A lone tryptophan sits on a helical stretch of this binding site, surrounded by strands and largely polar loops. The target is the C-terminal B3-like DNA-binding domain of an NgoFVII-type restriction endonuclease protein from Pasteurellaceae, and the binder is a 66-residue helical minibinder.

Target sequence: MGQIEQTLLDENGELPQRSGLNWGQRDGREPNQAYIKISSTNYGFFPRDTQFKIITEDGYSFICSIAQENGKAIHTPNDNSEFGRYFREKLGIPLGAPIKTSDLIKYGRTSIHFYKINSNIYKMKF

Starting binder: QPWNPDYRRRQRLKFRLMRQYRQLRRQGRLAEAQAVYQQFLDEGFTVQEFNNYMDIYEDDDDDDWQ

Backbone model:
């Protein structure tokens, strides 16, 4: 079973303030809009040009696809705020609020662990 | 149906059309982009998925993602 770990932090050890989980914090956006940024070392883990499912241990299911140049983003094409709501709920912060590096540290994780179940289904642990 | 060859072919078509539209828009070839958009709709794909795909590529500039 294939697996990867994808950090949420940038090269400076900080959660980006206006991209990834905080994509919606840009002016004029819905505040919960989010995607999961994939590091170049992990680009080949997820299939391109198709939708796939990510399931979680706590009962969520997401229809996802890979997007952006070089395939560096996982998003939920039916509603780009699905991840933003999920992660805020897990971190215990209000919907729409910016996520801070300190929120991840308090939560006890700064990375997402992904497991390949089959060609179209993946598991996410956070 | 993910194992069905027709499903996989339609997924590739959907993503190809969305990629083509974005590329034509970036090149300023707006009439051609509109034709691709019409083909996307004619295939029965949804406006919502199209718009959300375009939105995630909007401002796809690493400098803006800090």
């Amino acid at each position: 079973m294939g697996q990867i770990e994808q950090t949420l932090l940038d090269e400076n050890g900080e959660l980006p303030q206006r991209s990834g989980l905080n994509w919606g914090q840009r002016d004029g956006r819905e505040p919960n809009q989010a995607y999961i940024k994939i590091s170049s070392t992990n680009y080949g883990f997820f299939p391109r040009d198709t939708q796939f499912k990510i399931i979680t241990e706590d009962g969520y299911s997401f229809i996802c696809s890979i997007a952006q140049e070089n395939g560096k983003a996982i998003h939920t094409p039916n509603d780009n705020s699905e991840f933003g709501r999920y992660f805020r709920e897990k971190l215990g912060i209000p919907l729409g609020a910016p996520i801070k590096t300190s929120d991840l540290i308090k939560y006890g994780r700064t990375s997402i662990h992904f497991y390949k179940i089959n060609s179209n289904i993946y598991k996410m642990k956070f | 149906q993910p194992w069905n060859p027709d499903y996989r072919r339609r997924q590739r078509l959907k993503f190809r059309l969305m990629r083509q539209y974005r590329q034509l828009r970036r090149q300023g070839r707006l009439a051609e982009a509109q034709a691709v958009y019409q083909q996307f709709l004619d295939e029965g794909f949804t406006v919502q998925e199209f718009n959300n795909y375009m939105d995630i590529y909007e401002d796809d500039d690493d400098d803006d993602w800090q």

All structures and binding outcomes here are computational predictions of each variant's interface, not measurements. Target residues are labelled as such; the rest belong to the binder.

## Design 1: Y37R, D60L

Y37 in helix 2 has no stable target contact. D60 in helix 3 pairs with target K72, rests against target Q68 and E69, and hydrogen-bonds to the latter's backbone.

Given these changes, the model expects improved binding, so this becomes the current lead. L60 lies against target Y35 and Q68, while R37 stays unengaged. Removing an acid beside target E69 and covering an aromatic surface plausibly outweighs the lost salt bridge, though D60L isn't tested alone.

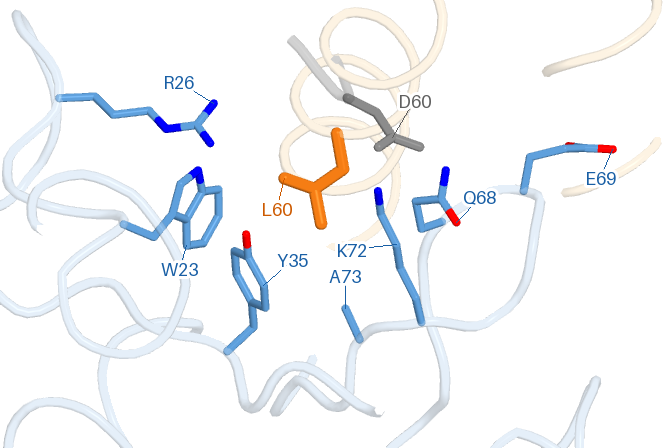
D60L, with the old side chain gray, the new one orange and target residues including Y35, Q68, E69 and K72 blue. The close-ups each come from a single predicted structure, whose polar contacts are dashed; the text counts only contacts that most of the models share.

## Design 2: W3F, K14A

W3, in the N-terminal loop, has no regular partner, and K14 in helix 1 just grazes target Q51.

Predicted binding under this pair is severely impaired. The model cannot place the binder reliably, and the sparse original contacts don't explain why.

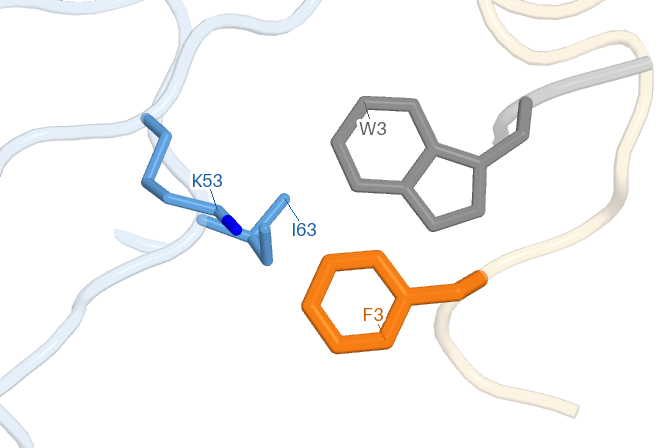
W3F overlaid on the earlier pose, with target K53 and I63.

## Design 3: Q1N, P2I, Q23R, D55Q

Of these positions, only D55 in helix 3 engages the target in the current lead, through a salt bridge to target R29.

Introduced together, the changes are a predicted improvement, and all carry forward. Q55 rests on target W23 and R29 and hydrogen-bonds to target Q33. The other changed residues remain unengaged, while W3 gains contact with target F52 and N120. Glutamine's extra reach may let it combine packing with polar bonding, but the credit could be shared.

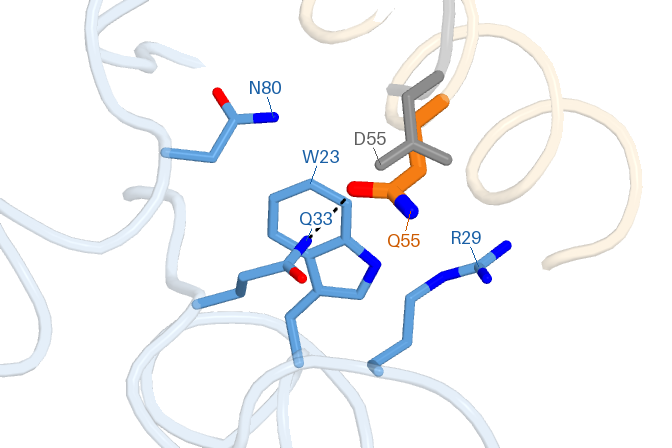
D55Q with target W23, R29, Q33 and N80.

## Design 4: Q11Y, W65Y

Q11 in helix 1 lies against target T50 and Q51, bonding to the latter's backbone. W65, at the end of helix 3, touches target K37.

With both changes, the modelled hold loosens sharply. Y11 keeps the packing but loses the hydrogen bond, Y65 disengages, and E49 loses its bond to target Q51. A bulky ring may be a poor substitute for an amide facing backbone.

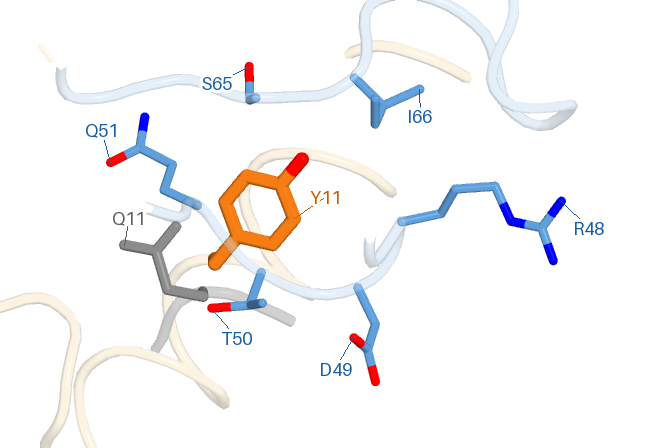
Q11Y with target residues including T50 and Q51.

## Design 5: R8Q, Y53H, D63A, Q66L

In helix 3, Y53 hydrogen-bonds to target Q51 and S65 and rests on target H75 and P77, while D63 engages target R26 and Y35. R8 skims target S119 and N120; Q66 has no lasting partner.

The takeaway is that predicted binding deteriorates. H53 still meets target H75 and P77 but lacks tyrosine's hydrogen bonds, and A63 loses its partners. Either polar loss could be responsible.

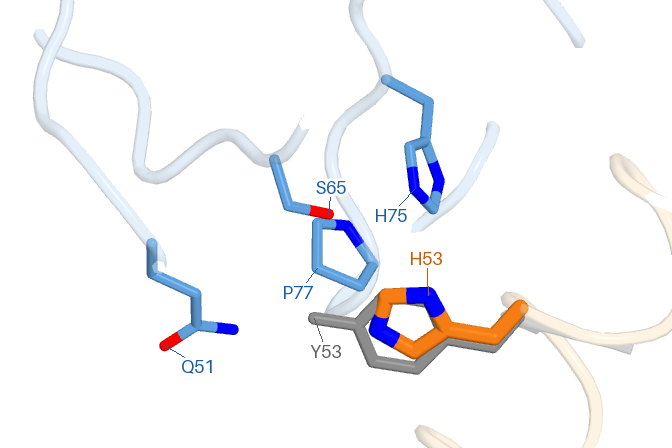
Y53H with target Q51, S65, H75 and P77.

## Design 6: R8Y, R12I, F15M, E49R

In helix 1, R8 and R12 only brush the target, while F15 covers target D49, T50 and S65. E49 in helix 3 hydrogen-bonds to target Q51.

The computed verdict is a large loss. Y8 gains a bond to target N120, but M15 reaches only target D49, and R49 switches to target N78. Giving up the link to target Q51 is one plausible cost among several.

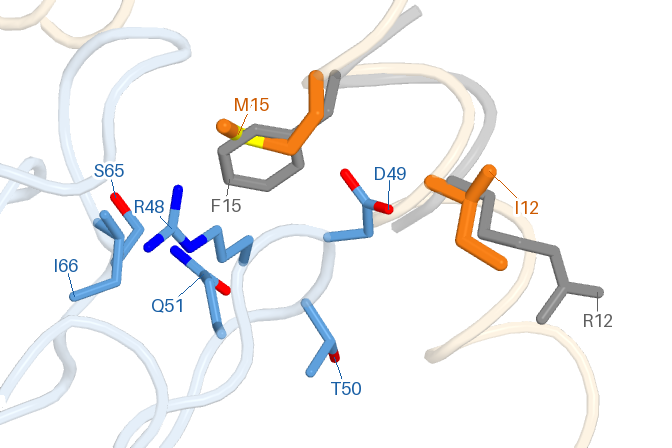
F15M and R12I with target residues including D49, T50 and S65.

## Design 7: R8N, Q55L

R8 is peripheral, whereas Q55 sits against target W23 and R29 and bonds to target Q33.

Given this pair, the model expects greatly diminished binding and finds no dependable placement. Leucine cannot reproduce the amide's hydrogen bond, which may matter, although R8N could contribute.

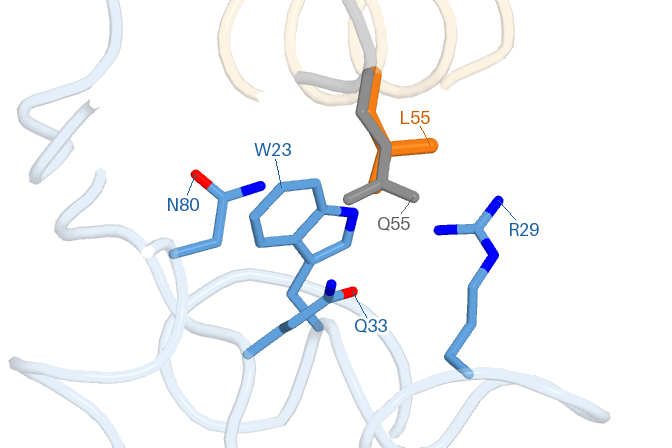
Q55L with target W23, R29, Q33 and N80.

## Design 8: Q48R, Y53Q, L60M, D63S

These all lie in helix 3. Q48 bonds to the backbone of target N78, Y53 to target Q51 and S65, and D63 to target R26 and Y35. L60 nestles among target Y35, A67, Q68 and A73.

Predicted binding under this set is badly impaired. Q53 finds hydrogen bonds to target H75 and the target A67 backbone but loses the ring's packing. M60 keeps only target Q68 and A73, and R48 and S63 hardly engage. The damage probably accumulates along the helix.

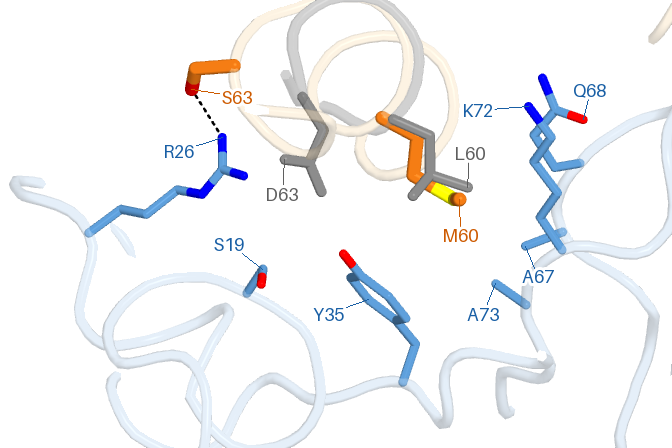
L60M and D63S with target residues including R26, Y35, Q68 and A73.

## Design 9: Q55N, D61F

Q55 reaches target W23, R29 and Q33; further along helix 3, D61 hydrogen-bonds to target Q68.

Introduced into the current lead, the pair is a major predicted setback, with no trustworthy bound structure. Asparagine may be too short to do glutamine's job, and phenylalanine cannot make aspartate's hydrogen bond. These possibilities can't be separated.

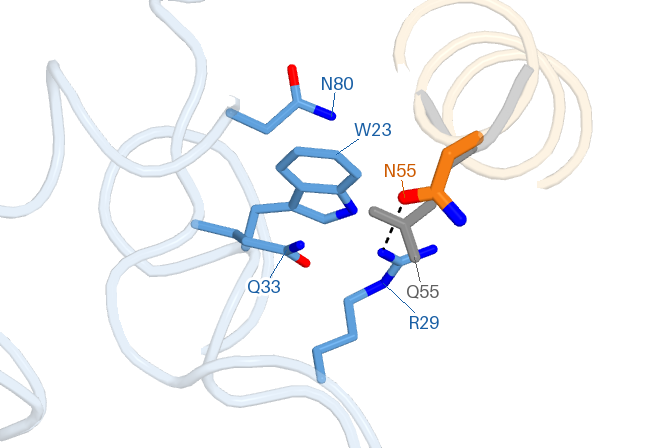
Q55N with target W23, R29, Q33 and N80.

## Design 10: F15L, Y53F, Q55F, Q66D

F15 covers target D49, T50 and S65. Y53 bonds to target Q51 and S65, Q55 bonds to target Q33, and Q66 is unengaged.

With these changes, the predicted grip loosens greatly. L15 loses target S65. F53 still rests on target H75 and P77, and F55 on target W23, but neither side chain can hydrogen-bond. Packing alone seems insufficient at these partly polar sites.

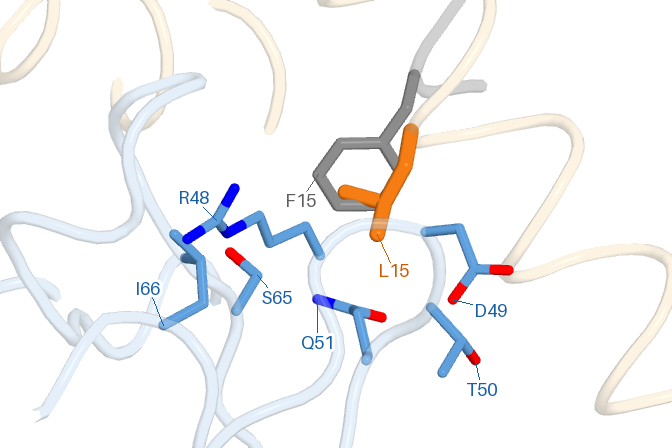
F15L with target residues including D49, T50 and S65.

## Design 11: Y7L, R19Q, Q48D, Y53S

In helix 1, Y7 grazes target Q51 and R19 forms a salt bridge with target D49. Q48 bonds to the target N78 backbone, and Y53 spans target Q51, S65, H75 and P77.

Here the takeaway is that computed binding worsens. None of the replacements makes more than a glancing contact. The binder shifts, and R8 and R12 pair with target D49, perhaps partly compensating for the missing tyrosine ring and R19 bridge.

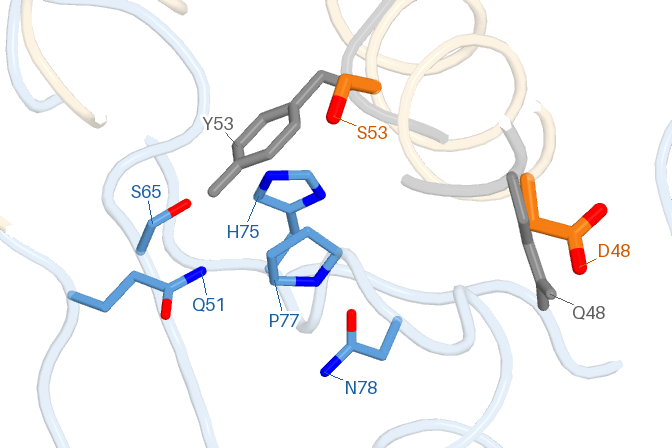
Y53S and Q48D with target Q51, S65, H75, P77 and N78.

## Design 12: F15P, I56L

F15 lies over target D49, T50 and S65. I56 in helix 3 occupies a patch formed by target W23, Y35, A67 and H75.

The model's verdict is a gain, making this the current lead. L56 keeps the same partners, while P15 touches only target T50. K14 now hydrogen-bonds to target Q51, Q11 makes a backbone-to-backbone bond with that residue, and I2 meets target I121. Proline usually disrupts helices, but here it may reposition helix 1 usefully. Leucine could also simply fit better.

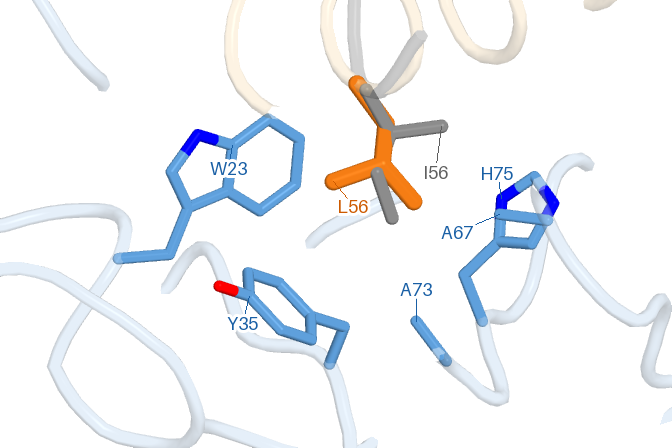
I56L with target W23, Y35, A67, A73 and H75.

## Design 13: Q11M, E49M

Q11 and E49 both hydrogen-bond to target Q51, the former through its backbone. E49 also touches target P77.

Given these methionines, the model expects much weaker binding. The binder moves: M11 lies against target T50 and Q51, M49 scarcely engages, and K14 lets go of target Q51. Disruption of the polar network around that glutamine is the likely cause.

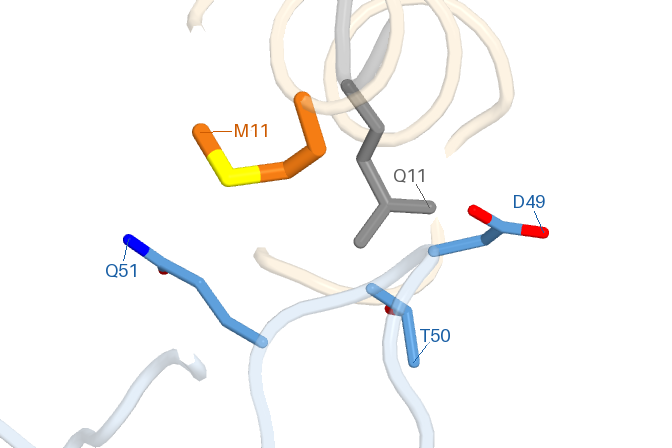
Q11M with target D49, T50 and Q51, the old binder overlaid on the new pose.

## Design 14: W3F, K14A

This pair returns in a different background. W3 again has no stable partner, but K14 now bonds to target Q51.

Modelled binding under these changes is strongly impaired. F3 reaches target N120, but A14 disengages, I2 leaves target I121, and R19 loses its bond to the target I66 backbone. The missing lysine bond may contribute, though it cannot explain design 2, whose parent lacks that bond.

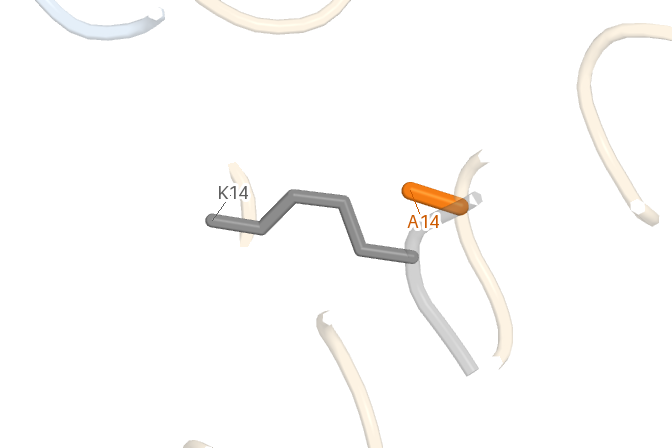
K14A, with the old binder overlaid on the new pose and no target residue near enough to draw.

## Design 15: W3F, E49M

W3 is unengaged, while E49 bonds to target Q51 and rests on target P77.

Introduced into this binder, the pair is a large predicted setback. F3 finds no partner, and M49 retains the packing without the hydrogen bond. This again suggests that the carboxylate matters, although W3F also appears only in designs that fare badly.

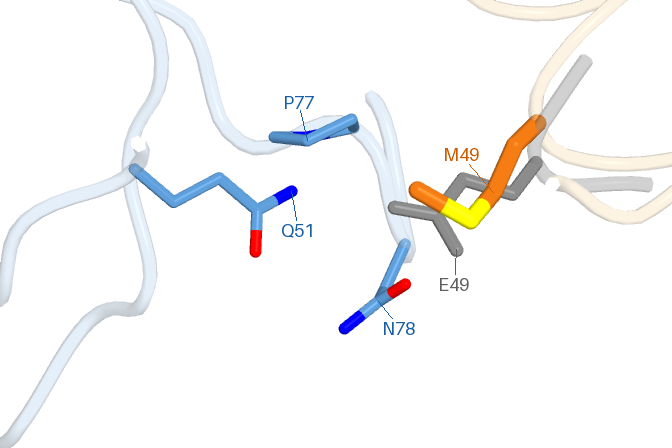
E49M with target Q51, P77 and N78.

## Design 16: N52L, D59W

In helix 3, N52 bonds to the target P77 backbone and, through its own backbone, to target N80. D59 hydrogen-bonds to target W23, touches target R26 and pairs with target R29.

With these changes, the computed hold loosens drastically, leaving no reliable placement. Leucine removes an amide that bonds to backbone, and tryptophan puts neutral bulk where an acid complements arginines. Either could be enough.

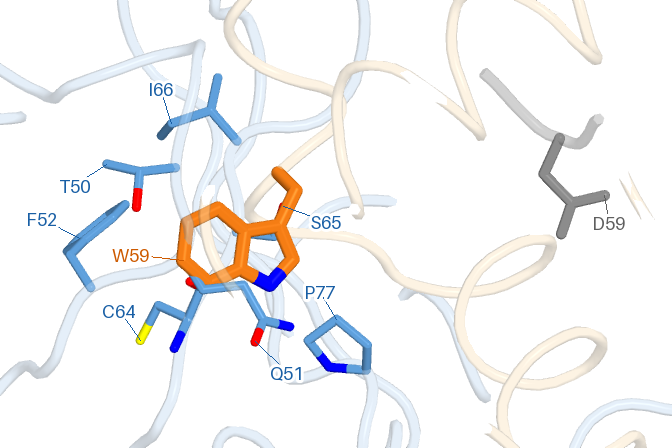
D59W overlaid on the earlier pose, with target residues including Q51, S65 and P77.

## Design 17: P15D, E49R

P15 touches target T50, and E49 engages target Q51 and P77.

The takeaway is a steep drop in predicted binding. In a shifted pose, D15 bonds to the target Q68 backbone and R49 turns to target N78, as in design 6. Q11 and K14 also lose their bonds to target Q51, so the new bonds appear to be poor replacements for that network.

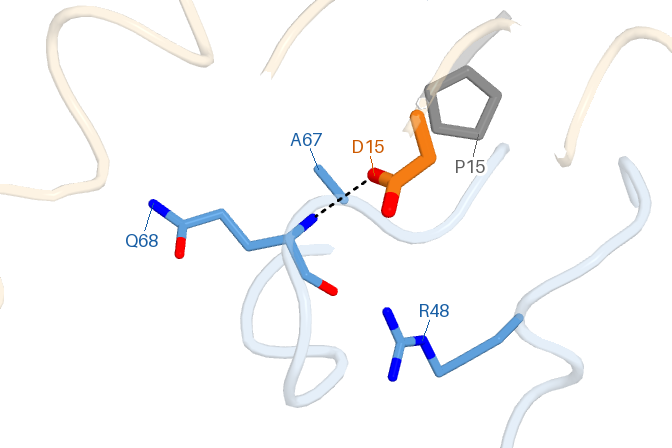
P15D with target R48, A67 and Q68, the old binder overlaid on the new pose.

## Design 18: Q11K, N52L

Q11 sits against target Q51, backbone bonded to backbone, while N52 holds target P77 and N80.

The predicted verdict is a heavy loss, with no credible docking arrangement. Sharing this result with design 16 makes N52L a suspect, but the other designs replacing Q11 also do badly.

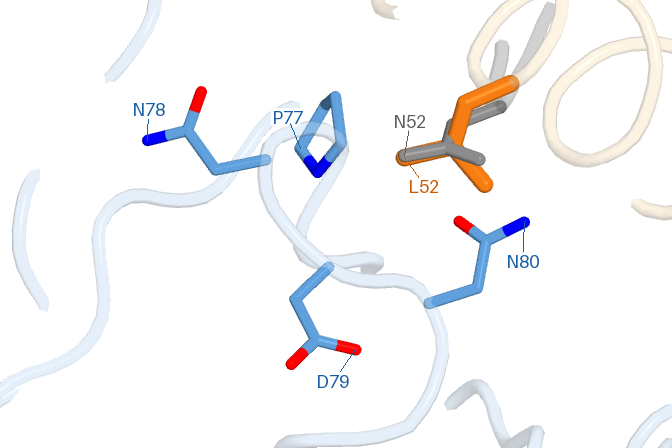
N52L overlaid on the earlier pose, with target P77, N78, D79 and N80.

## What the target wants

Design 12 is the overall best, with a confidently modelled interface and far better predicted binding than the start. It carries Q1N, P2I, F15P, Q23R, Y37R, D55Q, I56L and D60L.

Final binder: NIWNPDYRRRQRLKPRLMRQYRRLRRQGRLAEAQAVRQQFLDEGFTVQEFNNYMQLYEDLDDDDWQ

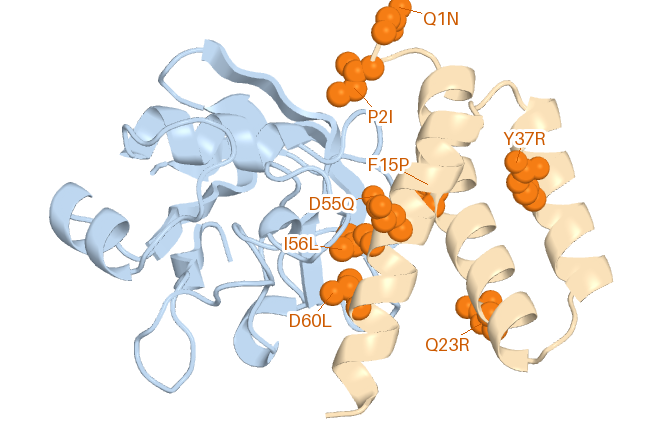
The final complex, with the target pale blue, the binder pale orange and side chains differing from the start as orange spheres.

The predictions favor a compact hydrophobic patch on helix 3: L56 against target W23, Y35, A67 and H75, with L60 beside it. Around that patch, they favor side chains that both pack and hydrogen-bond, namely N52, Y53 and Q55. Acids suit the positions facing positive charges, with D59, D63 and D64 meeting target R29, R26 and K72, respectively.

Target Q51 is the other focus, linking E49 and Y53 with Q11 and K14 on helix 1. Position 15 needs no aromatic ring, though proline there is supported only alongside I56L.

The predictions argue against an acid at 60, purely hydrophobic residues at 52 or 55, methionine or arginine at 49, and replacing Q11 or Y53. Even W3, with no stable contact in the final model, isn't demonstrably safe to change. Since every design combines changes, these preferences remain inferences, best supported where the same pattern recurs.